The target is a STAS domain-containing protein from Bacillaceae.

Target sequence: MNGIEKFAIFLIRNAESISKEIVEYNLGKLEIELPGEMIEKSITTNREFLEFVGNSLNSADEAVTEMFLQWHKKHLEKSQAESRQFSFEDISSLLKPYAETKLQLINMLAKTSIKQGLSAEEVIFVNNRTNYLLDLSITQSILERERLANETNVKNQKVITELSSPIVPIQNGIAVLPFIGEFDLHRSEHIMDRVLPRISNLKIQCLIIDFSGLVTIDNEVAGRIFHIHKALALLGVHTIFTGIRPDLATSIIAAGIDFTALETFGTVQQAILSMSLHSQRQLHMS

Starting binder sequence: SRRERRARLASRALEYIALIATSGLGYAINYFINFFFSDEVRDEDERRFLLDLFRRVSDQWRRNR

The two are predicted to dock like this:
Amino acid sequence: MNGIEKFAIFLIRNAESISKEIVEYNLGKLEIELPGEMIEKSITTNREFLEFVGNSLNSADEAVTEMFLQWHKKHLEKSQAESRQFSFEDISSLLKPYAETKLQLINMLAKTSIKQGLSAEEVIFVNNRTNYLLDLSITQSILERERLANETNVKNQKVITELSSPIVPIQNGIAVLPFIGEFDLHRSEHIMDRVLPRISNLKIQCLIIDFSGLVTIDNEVAGRIFHIHKALALLGVHTIFTGIRPDLATSIIAAGIDFTALETFGTVQQAILSMSLHSQRQLHMS
Amino acid sequence: SRRERRARLASRALEYIALIATSGLGYAINYFINFFFSDEVRDEDERRFLLDLFRRVSDQWRRNR
Repeated sequence: MNGIEKFAIFLIRNAESISKEIVEYNLGKLEIELPGEMIEKSITTNREFLEFVGNSLNSADEAVTEMFLQWHKKHLEKSQAESRQFSFEDISSLLKPYAETKLQLINMLAKTSIKQGLSAEEVIFVNNRTNYLLDLSITQSILERERLANETNVKNQKVITELSSPIVPIQNGIAVLPFIGEFDLHRSEHIMDRVLPRISNLKIQCLIIDFSGLVTIDNEVAGRIFHIHKALALLGVHTIFTGIRPDLATSIIAAGIDFTALETFGTVQQAILSMSLHSQRQLHMS
Repeated sequence: SRRERRARLASRALEYIALIATSGLGYAINYFINFFFSDEVRDEDERRFLLDLFRRVSDQWRRNR
């Protein structure tokens, strides 16, 4: 049995005693007294990791990576997924002890492996494996937090979009869709998927799209407006645009869209007044 | 009381802080974050208290190295 095989057996058999030593040393640096129950989780966590390291020593790097990610993922899955965004500055505070804790574990394993008669190359192998797994653990934990934060951001943006796109009926067949905040790709998709079907169900014939509450304008806003205009036209819905500020008008023109083809007014009230005047003239013609 | 509640929060937090400080395993950070944003921590004042606690413990840990 080679030195690595013997050390793997030694490590697994002595994982608990080694873990108690690690925990005792590091808690001594905190200068706080903890009840035995509070340190049992720390001892168990270190023991399980040392047992994994021991079981990994006879396996190739590729297999160990896959096994460790699955083992580590089980621990991540036990954490509950309801999360808020957690900024990098907050995480940096939690990472402060990492380098020193890792160094103490690596030093202890190096001393132990030397005492067990491992060659310099074997000690380097054990330390490299252990360092790699610890670095992989931190990396995966950060990536999981980023994944959860991204899922929460997408979910929150969907709720904000739904709350920010109400259809406001004002007269039979006439409604207002006010835009408040941002008009990005997500908002455009929401309008196409959720708002347009409601317009059809409500039998709206004229939709006033009001941009007076629009906060941000990006380079693609004009294209999104034109796409929505075309979709409404296919549904037989007449569109009137209000609240177009000069920066939005400039963006429409720069995109090559014929601004004169869009029916526009400064305000919703002006659009409504124009429709009343048009109705009066039609009645007068008879 | 407020003092009794803060003592319970500190006791819970110290378990996770010890786990972070002793294991080097990244999921210990995730356990603390999940506690930090759980219903056990009611408001921003309690979150600030826990961050201040963690910072003080970490500073003492660093000085003793």

All structures and binding outcomes here are computed predictions, with no affinity measurements behind them.

## Mutant 1: Thr22 to Ala

Changing the binder's threonine 22 to alanine left predicted binding about the same, so the starting design remained the incumbent, the best design so far. In the first helix, Thr22 had rested against target Val23, Asn26 and Leu27 and hydrogen-bonded to Ser42. Alanine kept the Leu27 contact but lost that bond. The binder also shifted, and its Ser23 took over a backbone hydrogen bond to target Asn46, so rearrangement may have offset the loss.

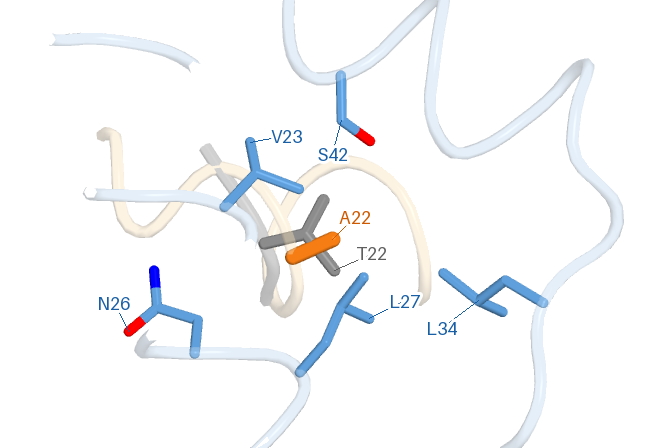
Threonine 22 (gray) to alanine (orange), with the old binder overlaid on the new pose and target Val23, Asn26, Leu27 and Ser42 in blue. In every panel, a dashed line is a polar contact in that particular model; the description keeps to bonds found in a majority of the models.

## Mutant 2: Gln60 to Glu

The mutation of glutamine 60 to glutamate underperformed the incumbent in silico and was dropped. From the binder's third helix, Gln60 had hydrogen-bonded to target Glu31. Replacing its amide with a carboxylate could have turned that attraction into repulsion, but the mutant could not be placed reliably on the target, so its contacts are unknown.

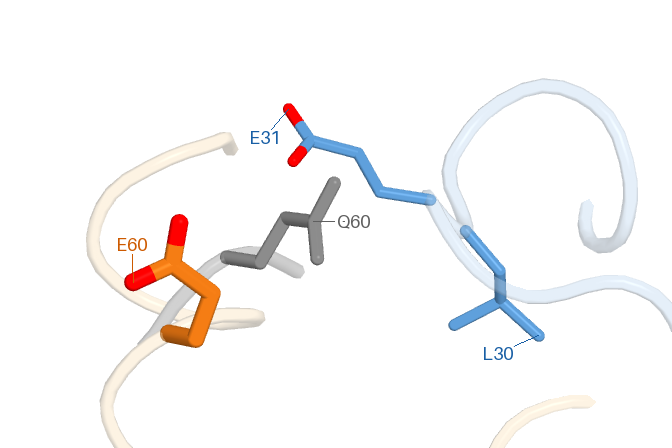
Glutamine 60 to glutamate, with target Leu30 and Glu31.

## Mutant 3: Tyr31 to Asn

With the change of tyrosine 31 to asparagine, predicted binding was stronger, and this mutant became the incumbent. The tyrosine, in the second helix, had touched target Ser79 and hydrogen-bonded to the backbone of His75. Asparagine bonded to the backbones of His75 and Glu77 and lay against Leu76 and Glu77, while binder Tyr16 also gained a bond to Glu77. A compact amide seems to suit the backbone of this target loop, even though some contacts elsewhere were lost.

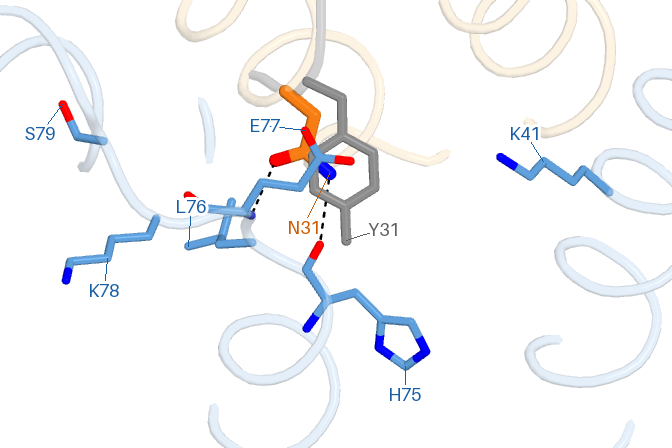
Tyrosine 31 to asparagine, beside target His75, Leu76, Glu77 and Ser79.

## Mutant 4: Leu25 to Val

Shortening leucine 25 to valine weakened predicted binding, and leucine stayed. From the loop between the binder's first two helices, Leu25 had reached the aromatic rings of target Phe49 and Trp71. Valine reached only Phe49. Both side chains are hydrophobic, so the likely problem was length: valine branches close to the backbone and covers less of this patch.

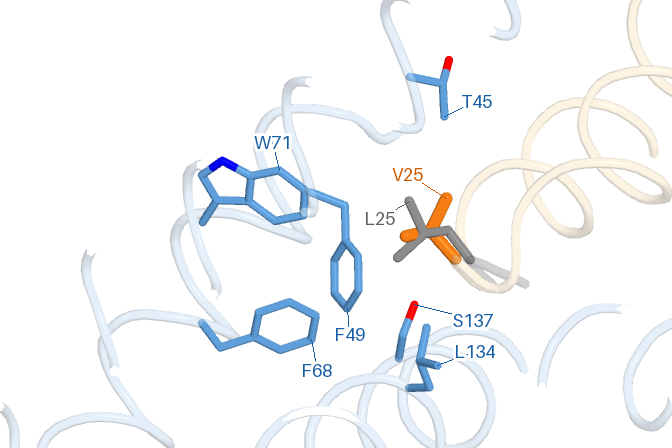
Leucine 25 to valine, among target Phe49, Phe68, Trp71 and Leu134.

## Mutant 5: Trp61 to Glu

Mutating tryptophan 61 to glutamate made no clear difference in silico, and the incumbent stood. The third-helix tryptophan had lain against target Leu30 and Pro97. Glutamate gave up those contacts and put a negative charge near target Glu100. Both changes would ordinarily be unfavorable, and the contacts do not explain why they were tolerated.

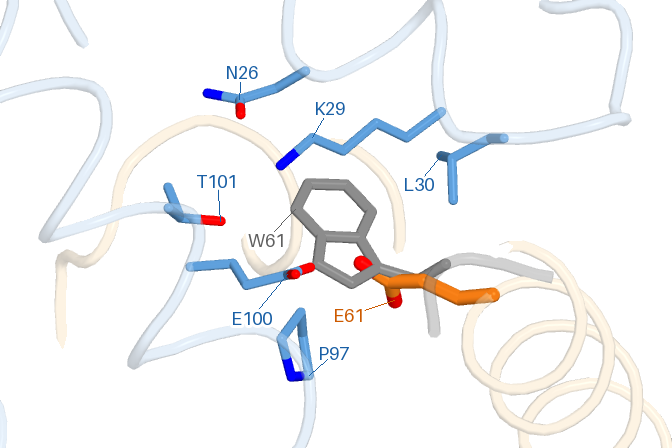
Tryptophan 61 to glutamate, near target Leu30, Pro97 and Glu100.

## Mutant 6: Ala21 to Leu

Enlarging alanine 21 to leucine made predicted binding far stronger, and the mutation joined Asn31 in the incumbent. In the first helix, Ala21 had offered only a backbone hydrogen bond to target Thr101. Leucine kept it and added packing against Pro97. Binder Phe54 also settled onto Pro97, and binder Gln60 gained contacts with target Leu30 and Glu31. The larger side chain probably filled space beside the nonpolar proline ring and helped seat the third helix.

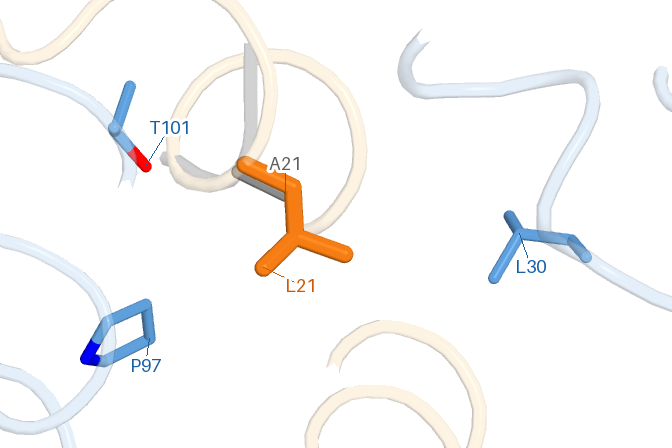
Alanine 21 to leucine, with target Leu30, Pro97 and Thr101.

## Mutant 7: Thr22 to Leu

The change of threonine 22 to leucine roughly matched the incumbent in silico and was not kept. Threonine had touched target Val23 and Leu27, whereas leucine touched Asn26, Leu27 and Ser42, and both made the backbone bond to Asn46. Taken with the alanine mutant, this suggests that the site accommodates side chains of quite different sizes.

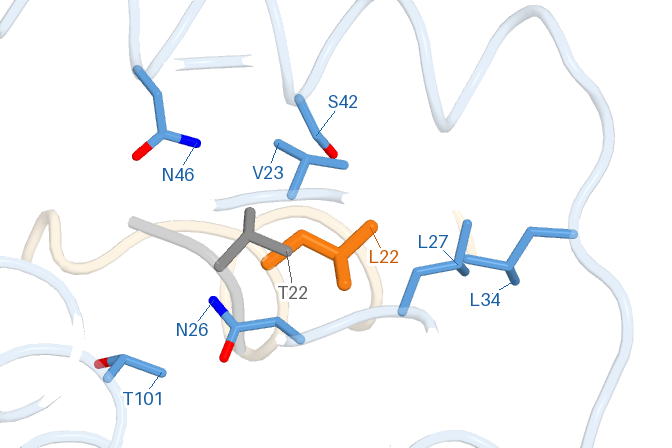
Threonine 22 to leucine, among target Val23, Asn26, Leu27, Ser42 and Asn46.

## Mutant 8: Gly24 to Val

After the mutation of glycine 24 to valine, predicted binding was weaker, so glycine was retained. This binder loop residue had only grazed target Tyr98, Thr101 and Leu134. Valine pressed against Thr101, Lys102 and Leu134, but binder Leu21 lost its backbone bond to Thr101, and binder Gln60 lost contacts with Leu30 and Glu31. The loop may need glycine's small size or its freedom of backbone angles more than it needs extra packing.

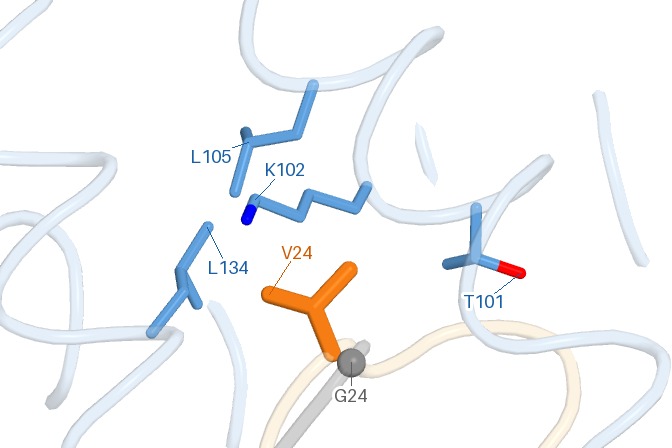
Glycine 24 to valine, beside target Thr101, Lys102, Leu105 and Leu134.

## Mutant 9: Ile33 to Val

Trimming isoleucine 33 to valine had little effect on predicted binding, leaving the incumbent in place. The second-helix isoleucine had contacted target Ile91, Leu94 and Arg145, while valine contacted Phe86 and Arg145. The exchange of hydrophobic partners apparently came out about even.

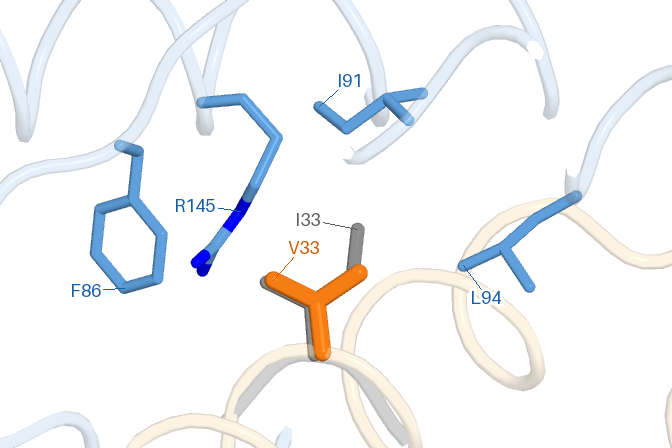
Isoleucine 33 to valine, with target Phe86, Ile91, Leu94 and Arg145.

## Mutant 10: Trp61 to Asp

The mutant carrying tryptophan 61 to aspartate underperformed in silico and was set aside. In this incumbent, Trp61 had hydrogen-bonded to target Asn26 and spread across Asn26, Lys29, Leu30, Pro97 and Glu100. Aspartate scarcely reached that surface. Glutamate had been tolerated here, but before Leu21 arrived, when the tryptophan was less extensively engaged. The difference could reflect that changed setting, aspartate's shorter reach, or both.

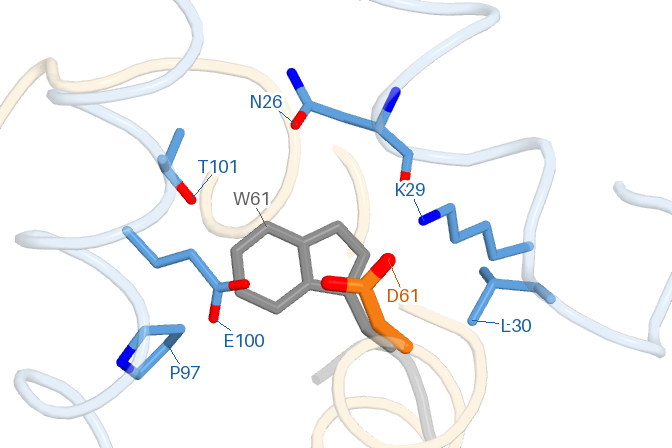
Tryptophan 61 to aspartate, with target Asn26, Lys29, Leu30, Pro97 and Glu100.

## Mutant 11: Tyr27 to Asp

Converting tyrosine 27 to aspartate gave weaker predicted binding, and the incumbent held. Near the start of the second helix, Tyr27 had nestled among target Trp71, His72, His75 and Leu76. Aspartate kept the backbone bond to Ser141 but lost the Trp71 contact and the backbone bond to His72. This largely aromatic site probably favors a ring over a small carboxylate, which is costly to pull away from water.

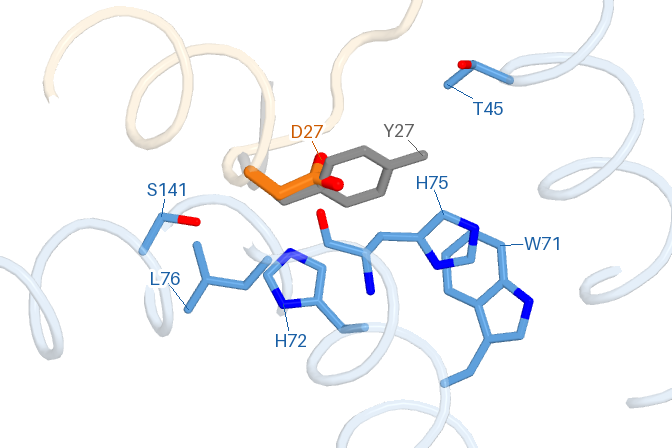
Tyrosine 27 to aspartate, among target Trp71, His72, His75, Leu76 and Ser141.

## Mutant 12: Phe37 to Ile and Glu44 to Arg

Together, phenylalanine 37 to isoleucine and glutamate 44 to arginine left predicted binding essentially unchanged, and neither was carried forward. Phe37, in the second helix, had leaned on target Phe86 and Ile91, whereas isoleucine only brushed Ser83, Arg84, Gln85 and Arg145. In the third helix, Glu44 had skimmed target Gln85, and arginine found no consistent partner. The effects of the two mutations cannot be separated.

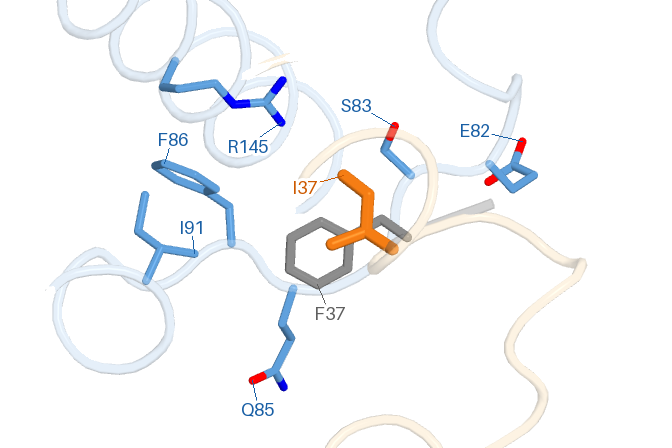
Phenylalanine 37 to isoleucine, near target Ser83, Gln85, Phe86 and Ile91.

## Mutant 13: Arg55 to His

The mutation of arginine 55 to histidine performed on a par with the incumbent in silico, so arginine stayed. Arg55, in the third helix, had made no lasting contact with the target. Histidine touched and hydrogen-bonded to target Ser93, while binder Leu21 lost its backbone bond to Thr101. These changes may have cancelled, or the new bond may have offered little over bonding to water.

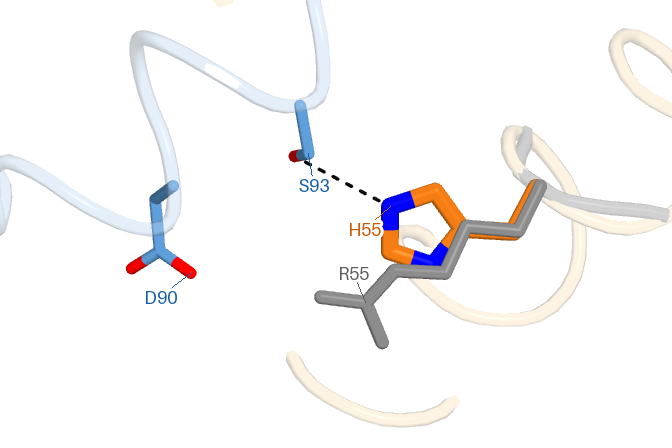
Arginine 55 to histidine, with target Asp90 and Ser93.

## Mutant 14: Arg62 to Leu

Changing arginine 62 to leucine produced a mutant that outperformed the incumbent in silico and replaced it. Late in the third helix, Arg62 had formed a salt bridge with target Glu100. Leucine gave that up and lay against both Lys96 and Glu100. Charged side chains have nonpolar stems, and leucine plausibly used those while removing a positive charge from the neighborhood of Lys96.

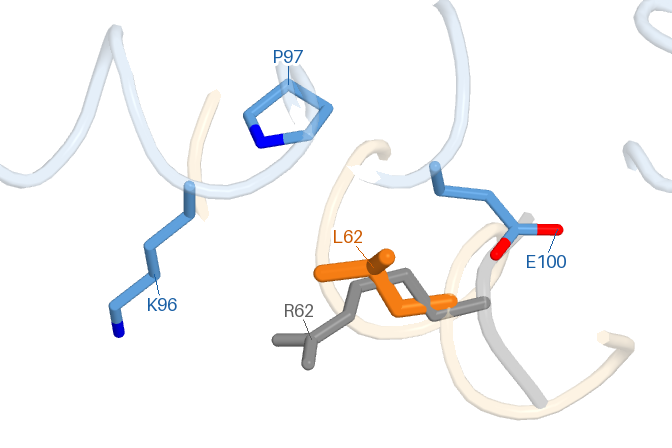
Arginine 62 to leucine, beside target Lys96, Pro97 and Glu100.

## Mutant 15: Ala28 to Val and Phe36 to Leu

Pairing alanine 28 to valine with phenylalanine 36 to leucine strengthened predicted binding, and both second-helix mutations entered the incumbent. Ala28 had lacked a stable target contact, and valine just reached Thr45. Leu36 touched target Phe86 more lightly than phenylalanine had, but binder Leu51 now met Phe86, and binder Phe37 met Glu82 and Ser83. This repacking may have outweighed lost hydrogen bonds to target Ser141 and Arg145, though neither mutation can be credited alone.

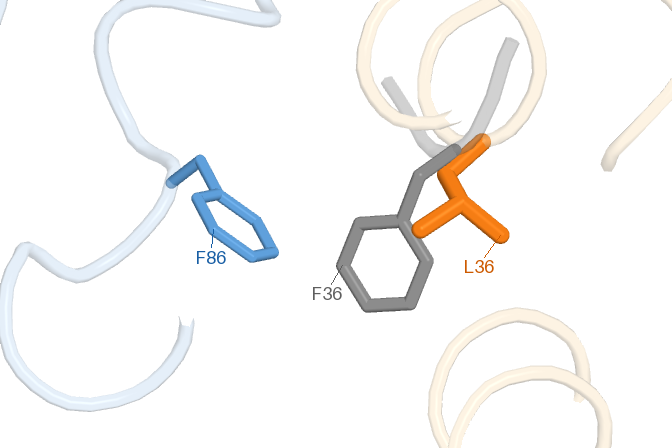
Phenylalanine 36 to leucine, with target Phe86.

## Mutant 16: Ile29 to Trp

Expanding isoleucine 29 to tryptophan brought no appreciable change in predicted binding, and it was not adopted. From the second helix, isoleucine had touched target Leu94. Tryptophan also reached Ile91, Leu95, Ile138, Ser141, Ile142 and Arg145. The contacts do not show why this broader coverage brought no benefit, although accommodating the bulky ring may have carried a cost.

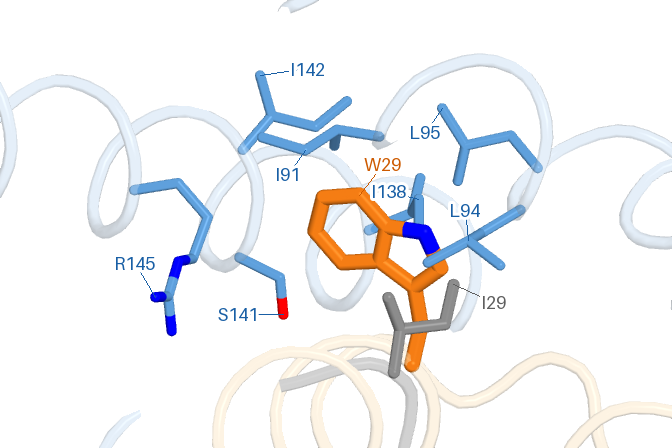
Isoleucine 29 to tryptophan, among target Ile91, Leu94, Leu95, Ile138, Ile142 and Arg145.

## What the predictions favor

Mutant 15 was the best design overall, with far stronger predicted binding than the starting binder. It differed from the start at Leu21, Val28, Asn31, Leu36 and Leu62.

Final binder sequence: SRRERRARLASRALEYIALILTSGLGYVINNFINFLFSDEVRDEDERRFLLDLFRRVSDQWLRNR

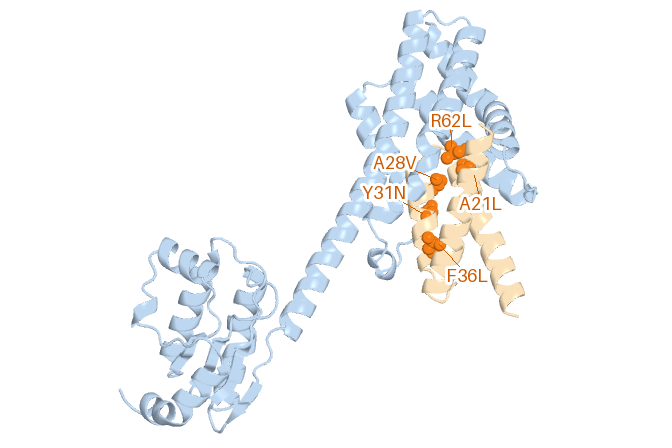
The final complex, with the target in pale blue, the binder in pale orange and side chains that differ from the start as orange spheres.

The predictions favor hydrophobic side chains along the target helix bearing Leu94, Lys96, Pro97 and Glu100. Leucine at binder position 21, against Pro97, gave the largest gain. Binder Ile29, Phe32, Ile33 and Phe54 covered Leu94, Trp61 spanned Leu30 and Pro97, and leucine served better than a salt-bridging arginine at position 62. Around target Phe49 and Trp71, the preference is for leucine's reach at binder position 25 and an aromatic ring at 27.

Polar groups are favored where they meet target loops: a short amide at binder position 31 for the backbone of His75 and Glu77, and neutral glutamine at 60 beside Glu31. Binder Val28 and Leu36 are supported only as a pair.

The predictions argue against valine in place of the binder's Gly24 or Leu25, against acidic residues at 27 and 60, and against aspartate at 61, although glutamate there was tolerated in an earlier incumbent. Positions 22, 29, 33 and 55 accepted the substitutions tried without improving, so added contact alone is no reason to expect stronger binding.